The starting design was a 63-residue minibinder, made of short strands followed by a long helix, and the model could not place it reliably on its target, a bacterial toxin (or possibly one domain of it).

Starting design: MIIREEAFGDETFYYLDDGSALVKTRDGRIFLRPKAAFLQSEAGKALAVRLFRILERILARQQ

Target: MAGYRLTIRAEADVEAIYEYSILNFGLERASTYFDSLFDRFALLARYPGLGHDYGDITPGLRRFEQARHSIYYSRLDDGDVQILRILGQWQDPLRHL

A model of the two together, with the target as the first chain:
Amino acid sequence: MAGYRLTIRAEADVEAIYEYSILNFGLERASTYFDSLFDRFALLARYPGLGHDYGDITPGLRRFEQARHSIYYSRLDDGDVQILRILGQWQDPLRHL
Amino acid sequence: MIIREEAFGDETFYYLDDGSALVKTRDGRIFLRPKAAFLQSEAGKALAVRLFRILERILARQQ
């Protein structure tokens, strides 16, 4: 069964989003959003083709928009999906990749 | 089902068997940390601890 992994940078993105969400929207709404976010990671692991092909920026890069964030990921050789970054709608991926 | 609890300052953390956690504040409010199978896995445990620490810091500042 295909799974997913997060890079160290993606984990830092998750941490920053978690803190921001709790401070601005409260724990309940932040928790609901994070359930959706991790569910989306699992969905991309099952169906990697759901995201848009961004291979022109970096070979193998894919992007999926989830609410106010974009999930950047690639497929690994073992069939898992690697979550590379989770960037806000106002962040430039070229500056944060 | 709660499988472990820890006290942290005025809050009590209740860890559930699905990898999620509840946080009970001194004033009786209960919050749910996001659940995910990844956070229960070997690869995700370190992130889960760091997410808990973020929550702990925020709750401590709400004094």
């Amino acid at each position: 069964m295909a799974g997913y992994r997060l890079t160290i940078r993606a984990e830092a993105d998750v941490e920053a989003i978690y803190e921001y969400s709790i401070l601005n929207f409260g724990l309940e709404r932040a928790s609901t959003y994070f359930d959706s976010l991790f569910d989306r990671f699992a969905l991309l692991a099952r169906y990697p083709g759901l995201g848009h092909d961004y291979g022109d920026i970096t070979p193998g890069l894919r992007r999926f928009e989830q609410a106010r964030h974009s999930i950047y990921y690639s497929r690994l050789d073992d069939g898992d999906v690697q979550i590379l970054r989770i960037l806000g709608q106002w962040q430039d991926p070229l500056r944060h990749l | 089902m709660i499988i472990r609890e820890e006290a942290f300052g005025d809050e009590t953390f209740y860890y559930l068997d699905d990898g999620s956690a509840l946080v009970k504040t001194r004033d009786g409010r209960i919050f749910l940390r996001p659940k995910a199978a990844f956070l229960q896995s070997e690869a995700g445990k370190a992130l889960a601890v760091r997410l808990f620490r973020i929550l702990e810091r925020i709750l401590a500042r709400q004094q």

All structures and outcomes described here were predicted by a structural model and, though plausible, have not been checked by experiment.

The first design made the edit Leu47Pro in the binder's helix, where the leucine had no dependable target partner. Predicted binding was weaker than for the parent sequence, meaning the best design so far, which was replaced only when a design improved on it. The binder's placement remained uncertain. Proline lacks the backbone NH that a helix needs for hydrogen bonding, so it may have disturbed the binder's own fold.

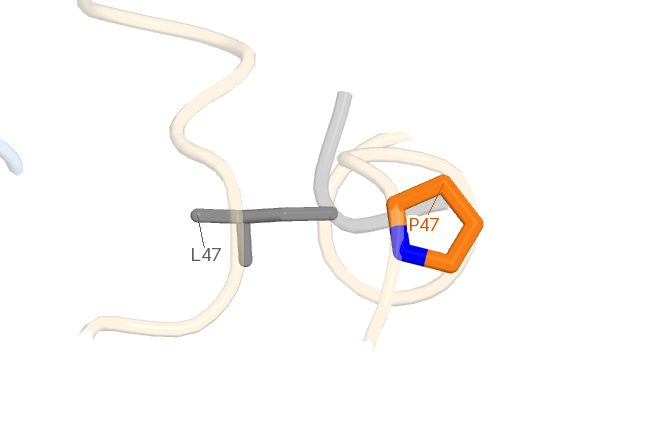
Leu47Pro, with the old binder laid onto the new pose, the old side chain gray and the new one orange; target residues, blue in close-ups, are too distant to appear. Each close-up shows one of several predicted models, with close polar atoms joined by dashes; the text goes by what most predictions agree on, which may be fewer bonds.

The next design combined Arg33Tyr in the binder's fourth strand, Phe38Val in a loop, and Leu47Ile and Leu51Tyr in the helix, all at positions without established contacts. Predicted affinity decreased. No trustworthy interface emerged, and the loss could not be assigned to any one edit.

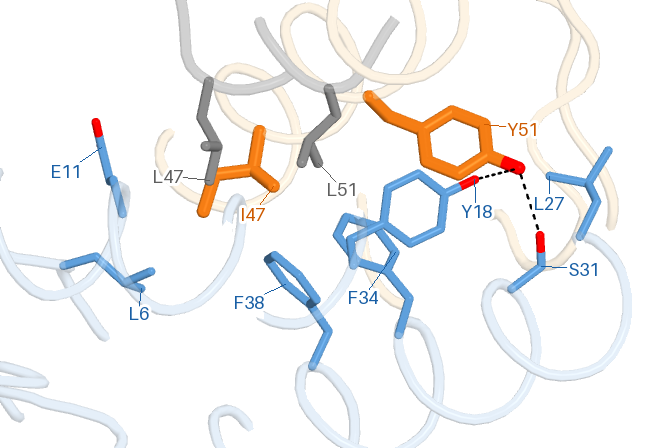
Leu47Ile and Leu51Tyr, with target Leu6, Glu11, Tyr18, Leu27, Ser31, Phe34 and Phe38.

Phe31Ala removed a ring from a binder loop, while Ala43Ser, Ala46Ser and Gln62Leu altered polarity along the helix. None of the old residues had a known partner. Predicted binding stayed about the same, the binder still had no settled position, and the edits were not kept.

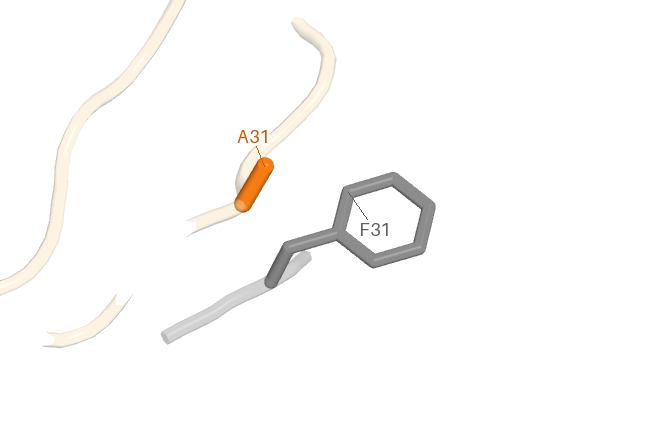
Phe31Ala, with the old binder laid onto the new pose and no target residue near enough to draw.

Ile58Val trimmed one carbon from a side chain late in the binder's helix, whose contacts were likewise undefined. This lowered predicted affinity. Valine offers less hydrophobic surface and suits a helix less well, though without a reliable complex either explanation was tentative.

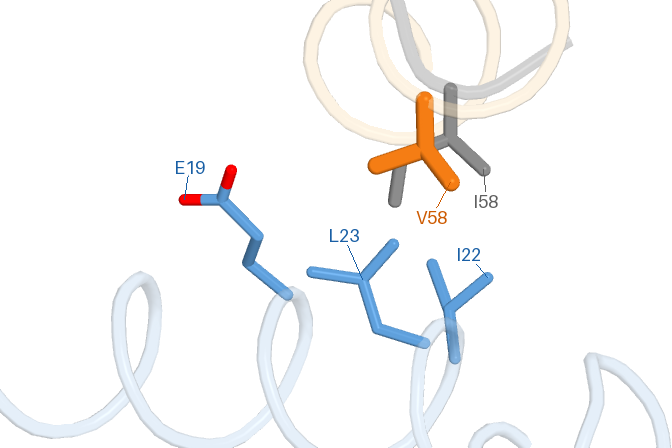
Ile58Val, with target Glu19, Ile22 and Leu23.

Another design rearranged the binder's positive charges through Lys35Asn in the fourth strand and Leu47Lys, Arg50Tyr and Arg61Ile in the helix. What the original residues touched was unknown. Binding was predicted to be weaker, and the complex was still too uncertain to show which edit was responsible.

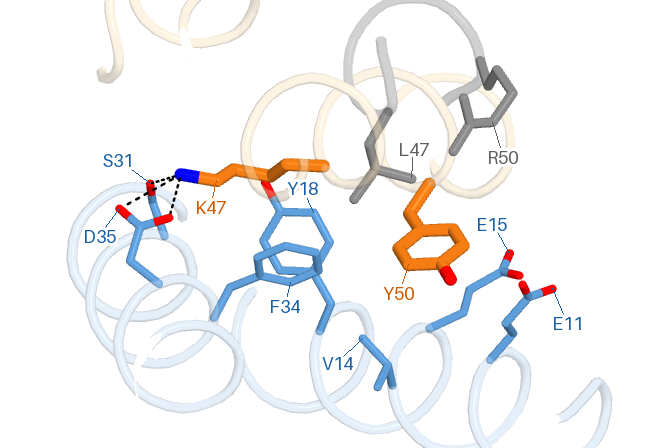
Leu47Lys and Arg50Tyr, with the old binder laid onto the new pose beside target Glu11, Val14, Glu15, Tyr18, Ser31, Phe34 and Asp35.

In the binder's helix, Leu55Gln put a polar amide in place of a leucine with no assigned partner. Predicted affinity was essentially unchanged, and the parent sequence was retained. The placement stayed unresolved, so contacts could not explain this tolerance.

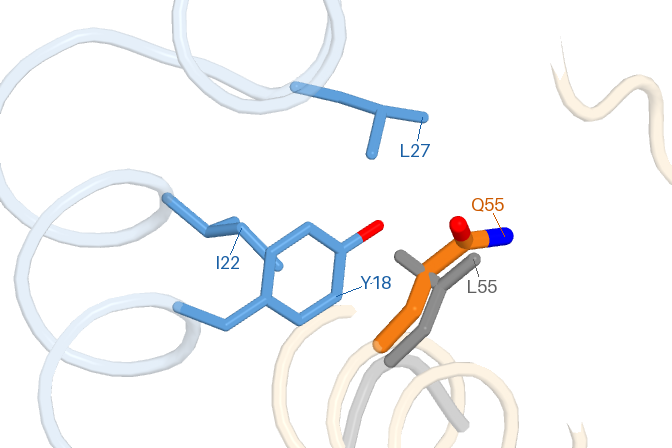
Leu55Gln, with target Tyr18, Ile22 and Leu27.

Leu55Ile exchanged the same leucine for its isomer. Here predicted affinity decreased, again with no dependable interface. Isoleucine branches right next to the backbone, whereas leucine and glutamine do not, so a poorer fit to the helix could account for the difference between these two designs.

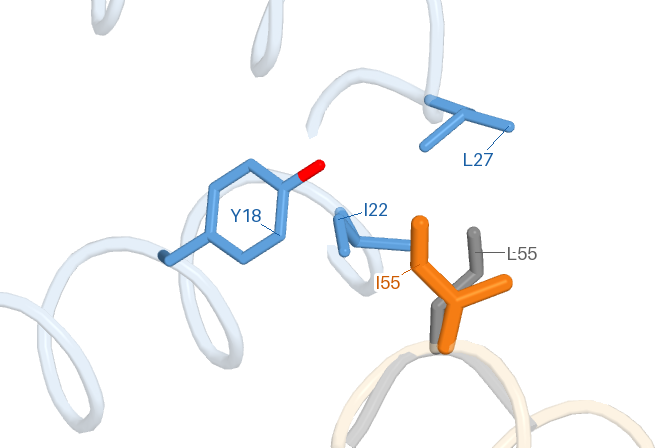
Leu55Ile, with target Tyr18, Ile22 and Leu27.

Lys35Glu reversed a charge in the binder's fourth strand, where the lysine had no defined contacts. The result was weaker predicted binding. The binder remained unplaced, but the target is rich in acidic residues and may have repelled the added negative charge.

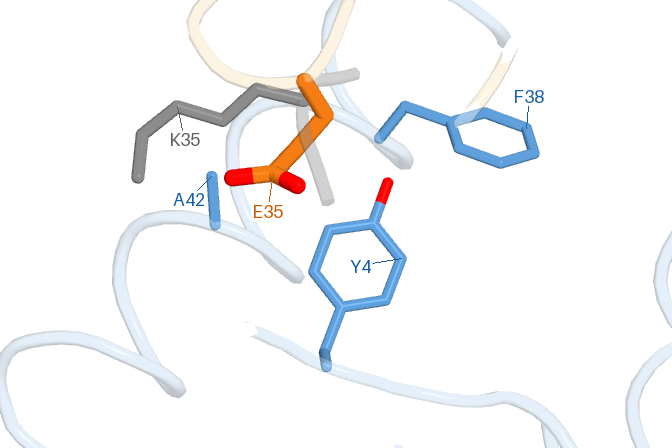
Lys35Glu, with the old binder laid onto the new pose beside target Tyr4, Phe38 and Ala42.

Arg50Tyr was then tried alone, putting a neutral ring in place of a charged binder helix residue whose partners were unclear. Predicted affinity went down. There were no reliable contacts to interpret, although losing a positive charge could plausibly be costly against an acidic surface.

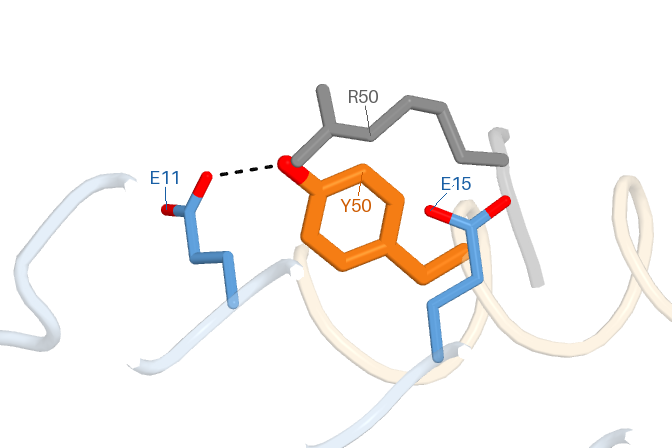
Arg50Tyr, with target Glu11 and Glu15.

Pro34Ile replaced a proline in the binder's fourth strand that had no known contact with the target. Predicted binding was stronger, and this design became the parent sequence. The binder could now be placed, with Ile34 just grazing target Asp35. So slight a contact hardly explained the gain. More likely the strand itself benefited, since isoleucine favors an extended backbone and supplies the NH that proline lacks.

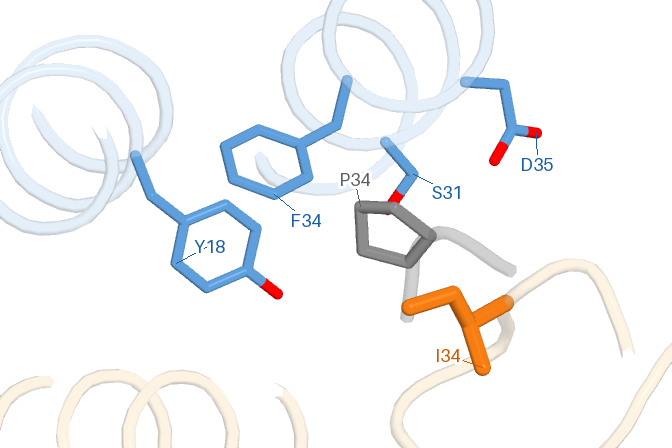
Pro34Ile, with target Tyr18, Ser31, Phe34 and Asp35.

Near the start of the binder's helix, Ala43Gln lengthened a side chain that had made no lasting contact with the target. Predicted affinity increased greatly, and the edit was carried forward. Gln43 lay against target Leu6 and Glu11, hydrogen bonding to the backbone of Leu6 and to Glu11. Elsewhere, binder Ile34 now rested on target Phe38. Glutamine has the reach that alanine lacks, and its amide can both donate and accept hydrogen bonds, so it probably anchored this end of the helix to a target strand and a target helix at once.

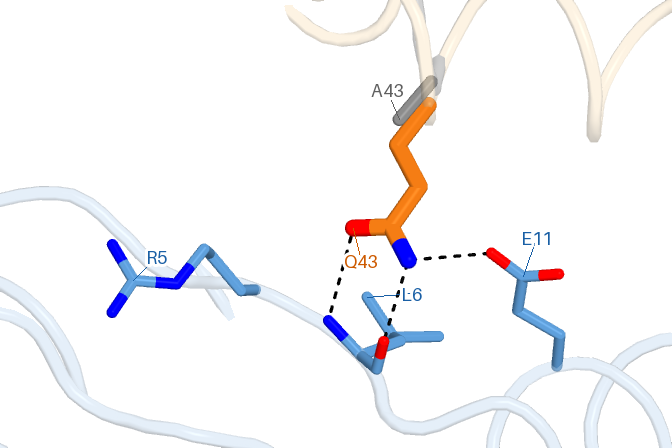
Ala43Gln, with target Arg5, Leu6 and Glu11.

The following design made Leu32Ile and Ile34Tyr in the binder's fourth strand, with Leu47Phe and Leu55Phe in the helix. In the parent sequence, Leu32 touched target Tyr18, Ile34 touched target Phe38, Leu47 lay against target Val14 and Glu15, and Leu55 met target Leu27. Predicted binding was far weaker, and the binder lost its defined position. Three new rings may have overcrowded a surface fitted to smaller side chains, but no single edit could be blamed.

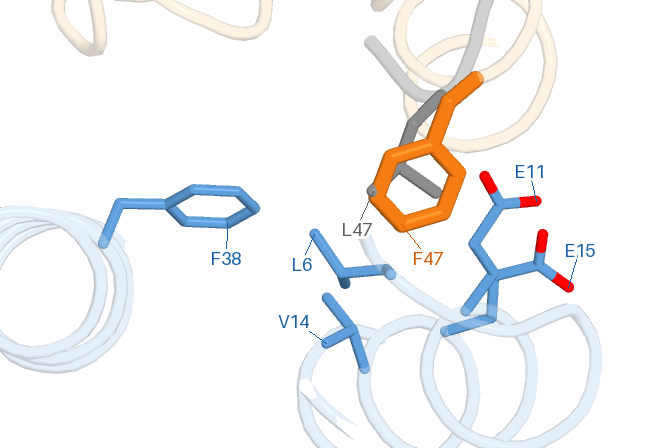
Leu47Phe, with target Leu6, Glu11, Val14, Glu15 and Phe38.

Ile54Tyr changed a binder helix residue that sat among target Glu15, Tyr18 and Glu19. A large decrease in predicted affinity followed, and the model no longer settled on a complex. The long, rigid tyrosine probably could not fit where the compact isoleucine had let the two helices lie together.

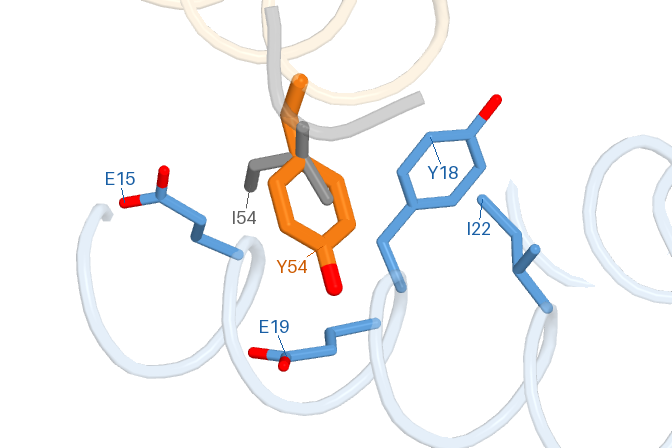
Ile54Tyr, with target Glu15, Tyr18, Glu19 and Ile22.

One turn earlier, Leu51Lys introduced a charge where the binder's leucine had nestled against target Val14, Glu15 and Tyr18. Binding was predicted to be much weaker, with no reliable placement. Although Glu15 might look like a partner for lysine, the position seemed mainly to cover the nonpolar valine and tyrosine ring, where stripping water from a charged group would be costly.

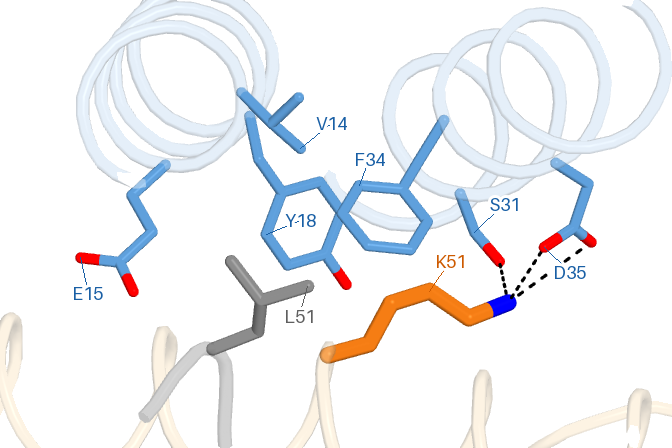
Leu51Lys, with target Val14, Glu15, Tyr18, Ser31, Phe34 and Asp35.

Ile58Phe put a ring at the binder helix position that contacted target Glu19, Ile22 and Leu23. Predicted affinity decreased sharply. Phe58 still met Ile22 and Leu23, but it left Glu19 and reached target Leu27. That exchange alone did not explain so large a loss. Together with the earlier valine result, it suggested that isoleucine's size and shape mattered more than hydrophobicity alone.

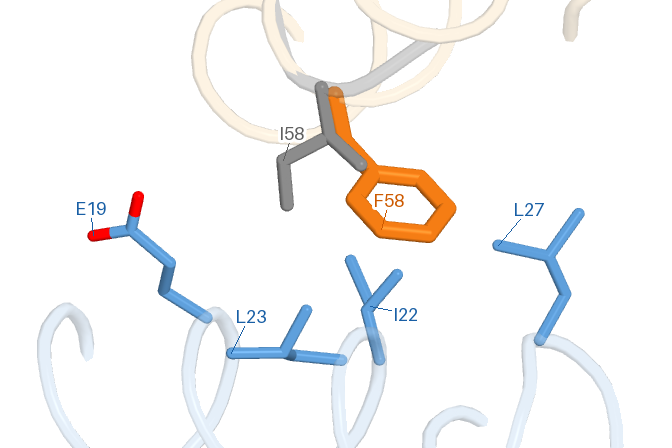
Ile58Phe, with target Ile22, Leu23 and Leu27.

A further design combined Lys24Glu in the binder's third strand, Thr25Asp and Phe31Lys in loop positions, and Gly44His in the helix. None of the old residues had consistently touched the target. Predicted binding became stronger, and all four edits entered the parent sequence. His44 lay against target Tyr4 and hydrogen bonded to its backbone, while the other three still made no stable contact. Binder Arg57 also gained a salt bridge to target Glu19. The histidine may have extended the hold on the target strand beside Gln43, but its share of the gain could not be separated from the others.

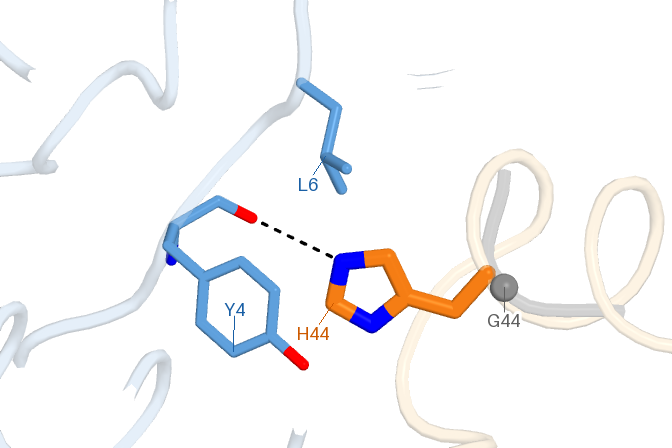
Gly44His, with target Tyr4 and Leu6.

Leu32Trp enlarged the binder strand residue that leaned on target Tyr18. Predicted affinity decreased, so the leucine stayed. Trp32 kept the contact with Tyr18 and added a hydrogen bond to it, and binder Leu55 gained a contact with target Ile22. These additions did not explain the loss; perhaps accommodating the bulky ring cost more than they returned.

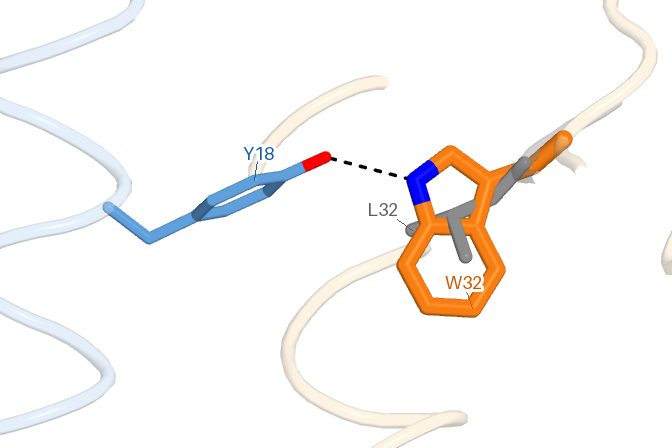
Leu32Trp, with target Tyr18.

The best design overall carried Lys24Glu, Thr25Asp, Phe31Lys, Pro34Ile, Ala43Gln and Gly44His. Its predicted binding was far stronger than that of the starting design, and its interface was modelled with confidence.

Final design: MIIREEAFGDETFYYLDDGSALVEDRDGRIKLRIKAAFLQSEQHKALAVRLFRILERILARQQ

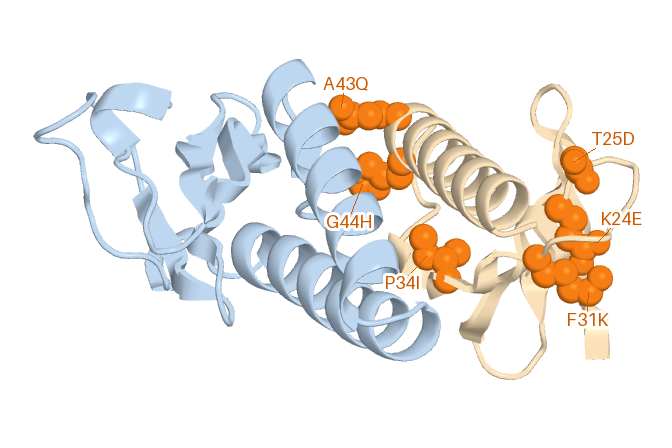
The whole final complex, with the target pale blue, the binder pale orange and the side chains that differ from the start as orange spheres.

The predictions favored a binder helix that laid medium-sized aliphatic side chains, Leu47, Leu51, Ile54, Leu55 and Ile58, along the target surface formed by Val14, Glu15, Tyr18, Glu19, Ile22, Leu23 and Leu27. At the start of that helix they favored polar side chains able to reach the target's backbone, above all Gln43 at target Leu6, with His44 at target Tyr4 less clearly established. Beside the helix, binder Leu32 covered target Tyr18, the strand-friendly Ile34 met target Phe38, and binder Phe38 lay on target Tyr4 and Phe38. Positive charges complemented the target's acids: binder Arg50 paired with Glu11 and Glu15, Arg57 with Glu19, and Lys35 with Asp39. On the binder, the predictions disfavored proline at 34 or 47, large rings at 32, 54 or 58, lysine at 51, isoleucine at 55, valine at 58, and replacing the positive charge with glutamate at 35 or tyrosine at 50.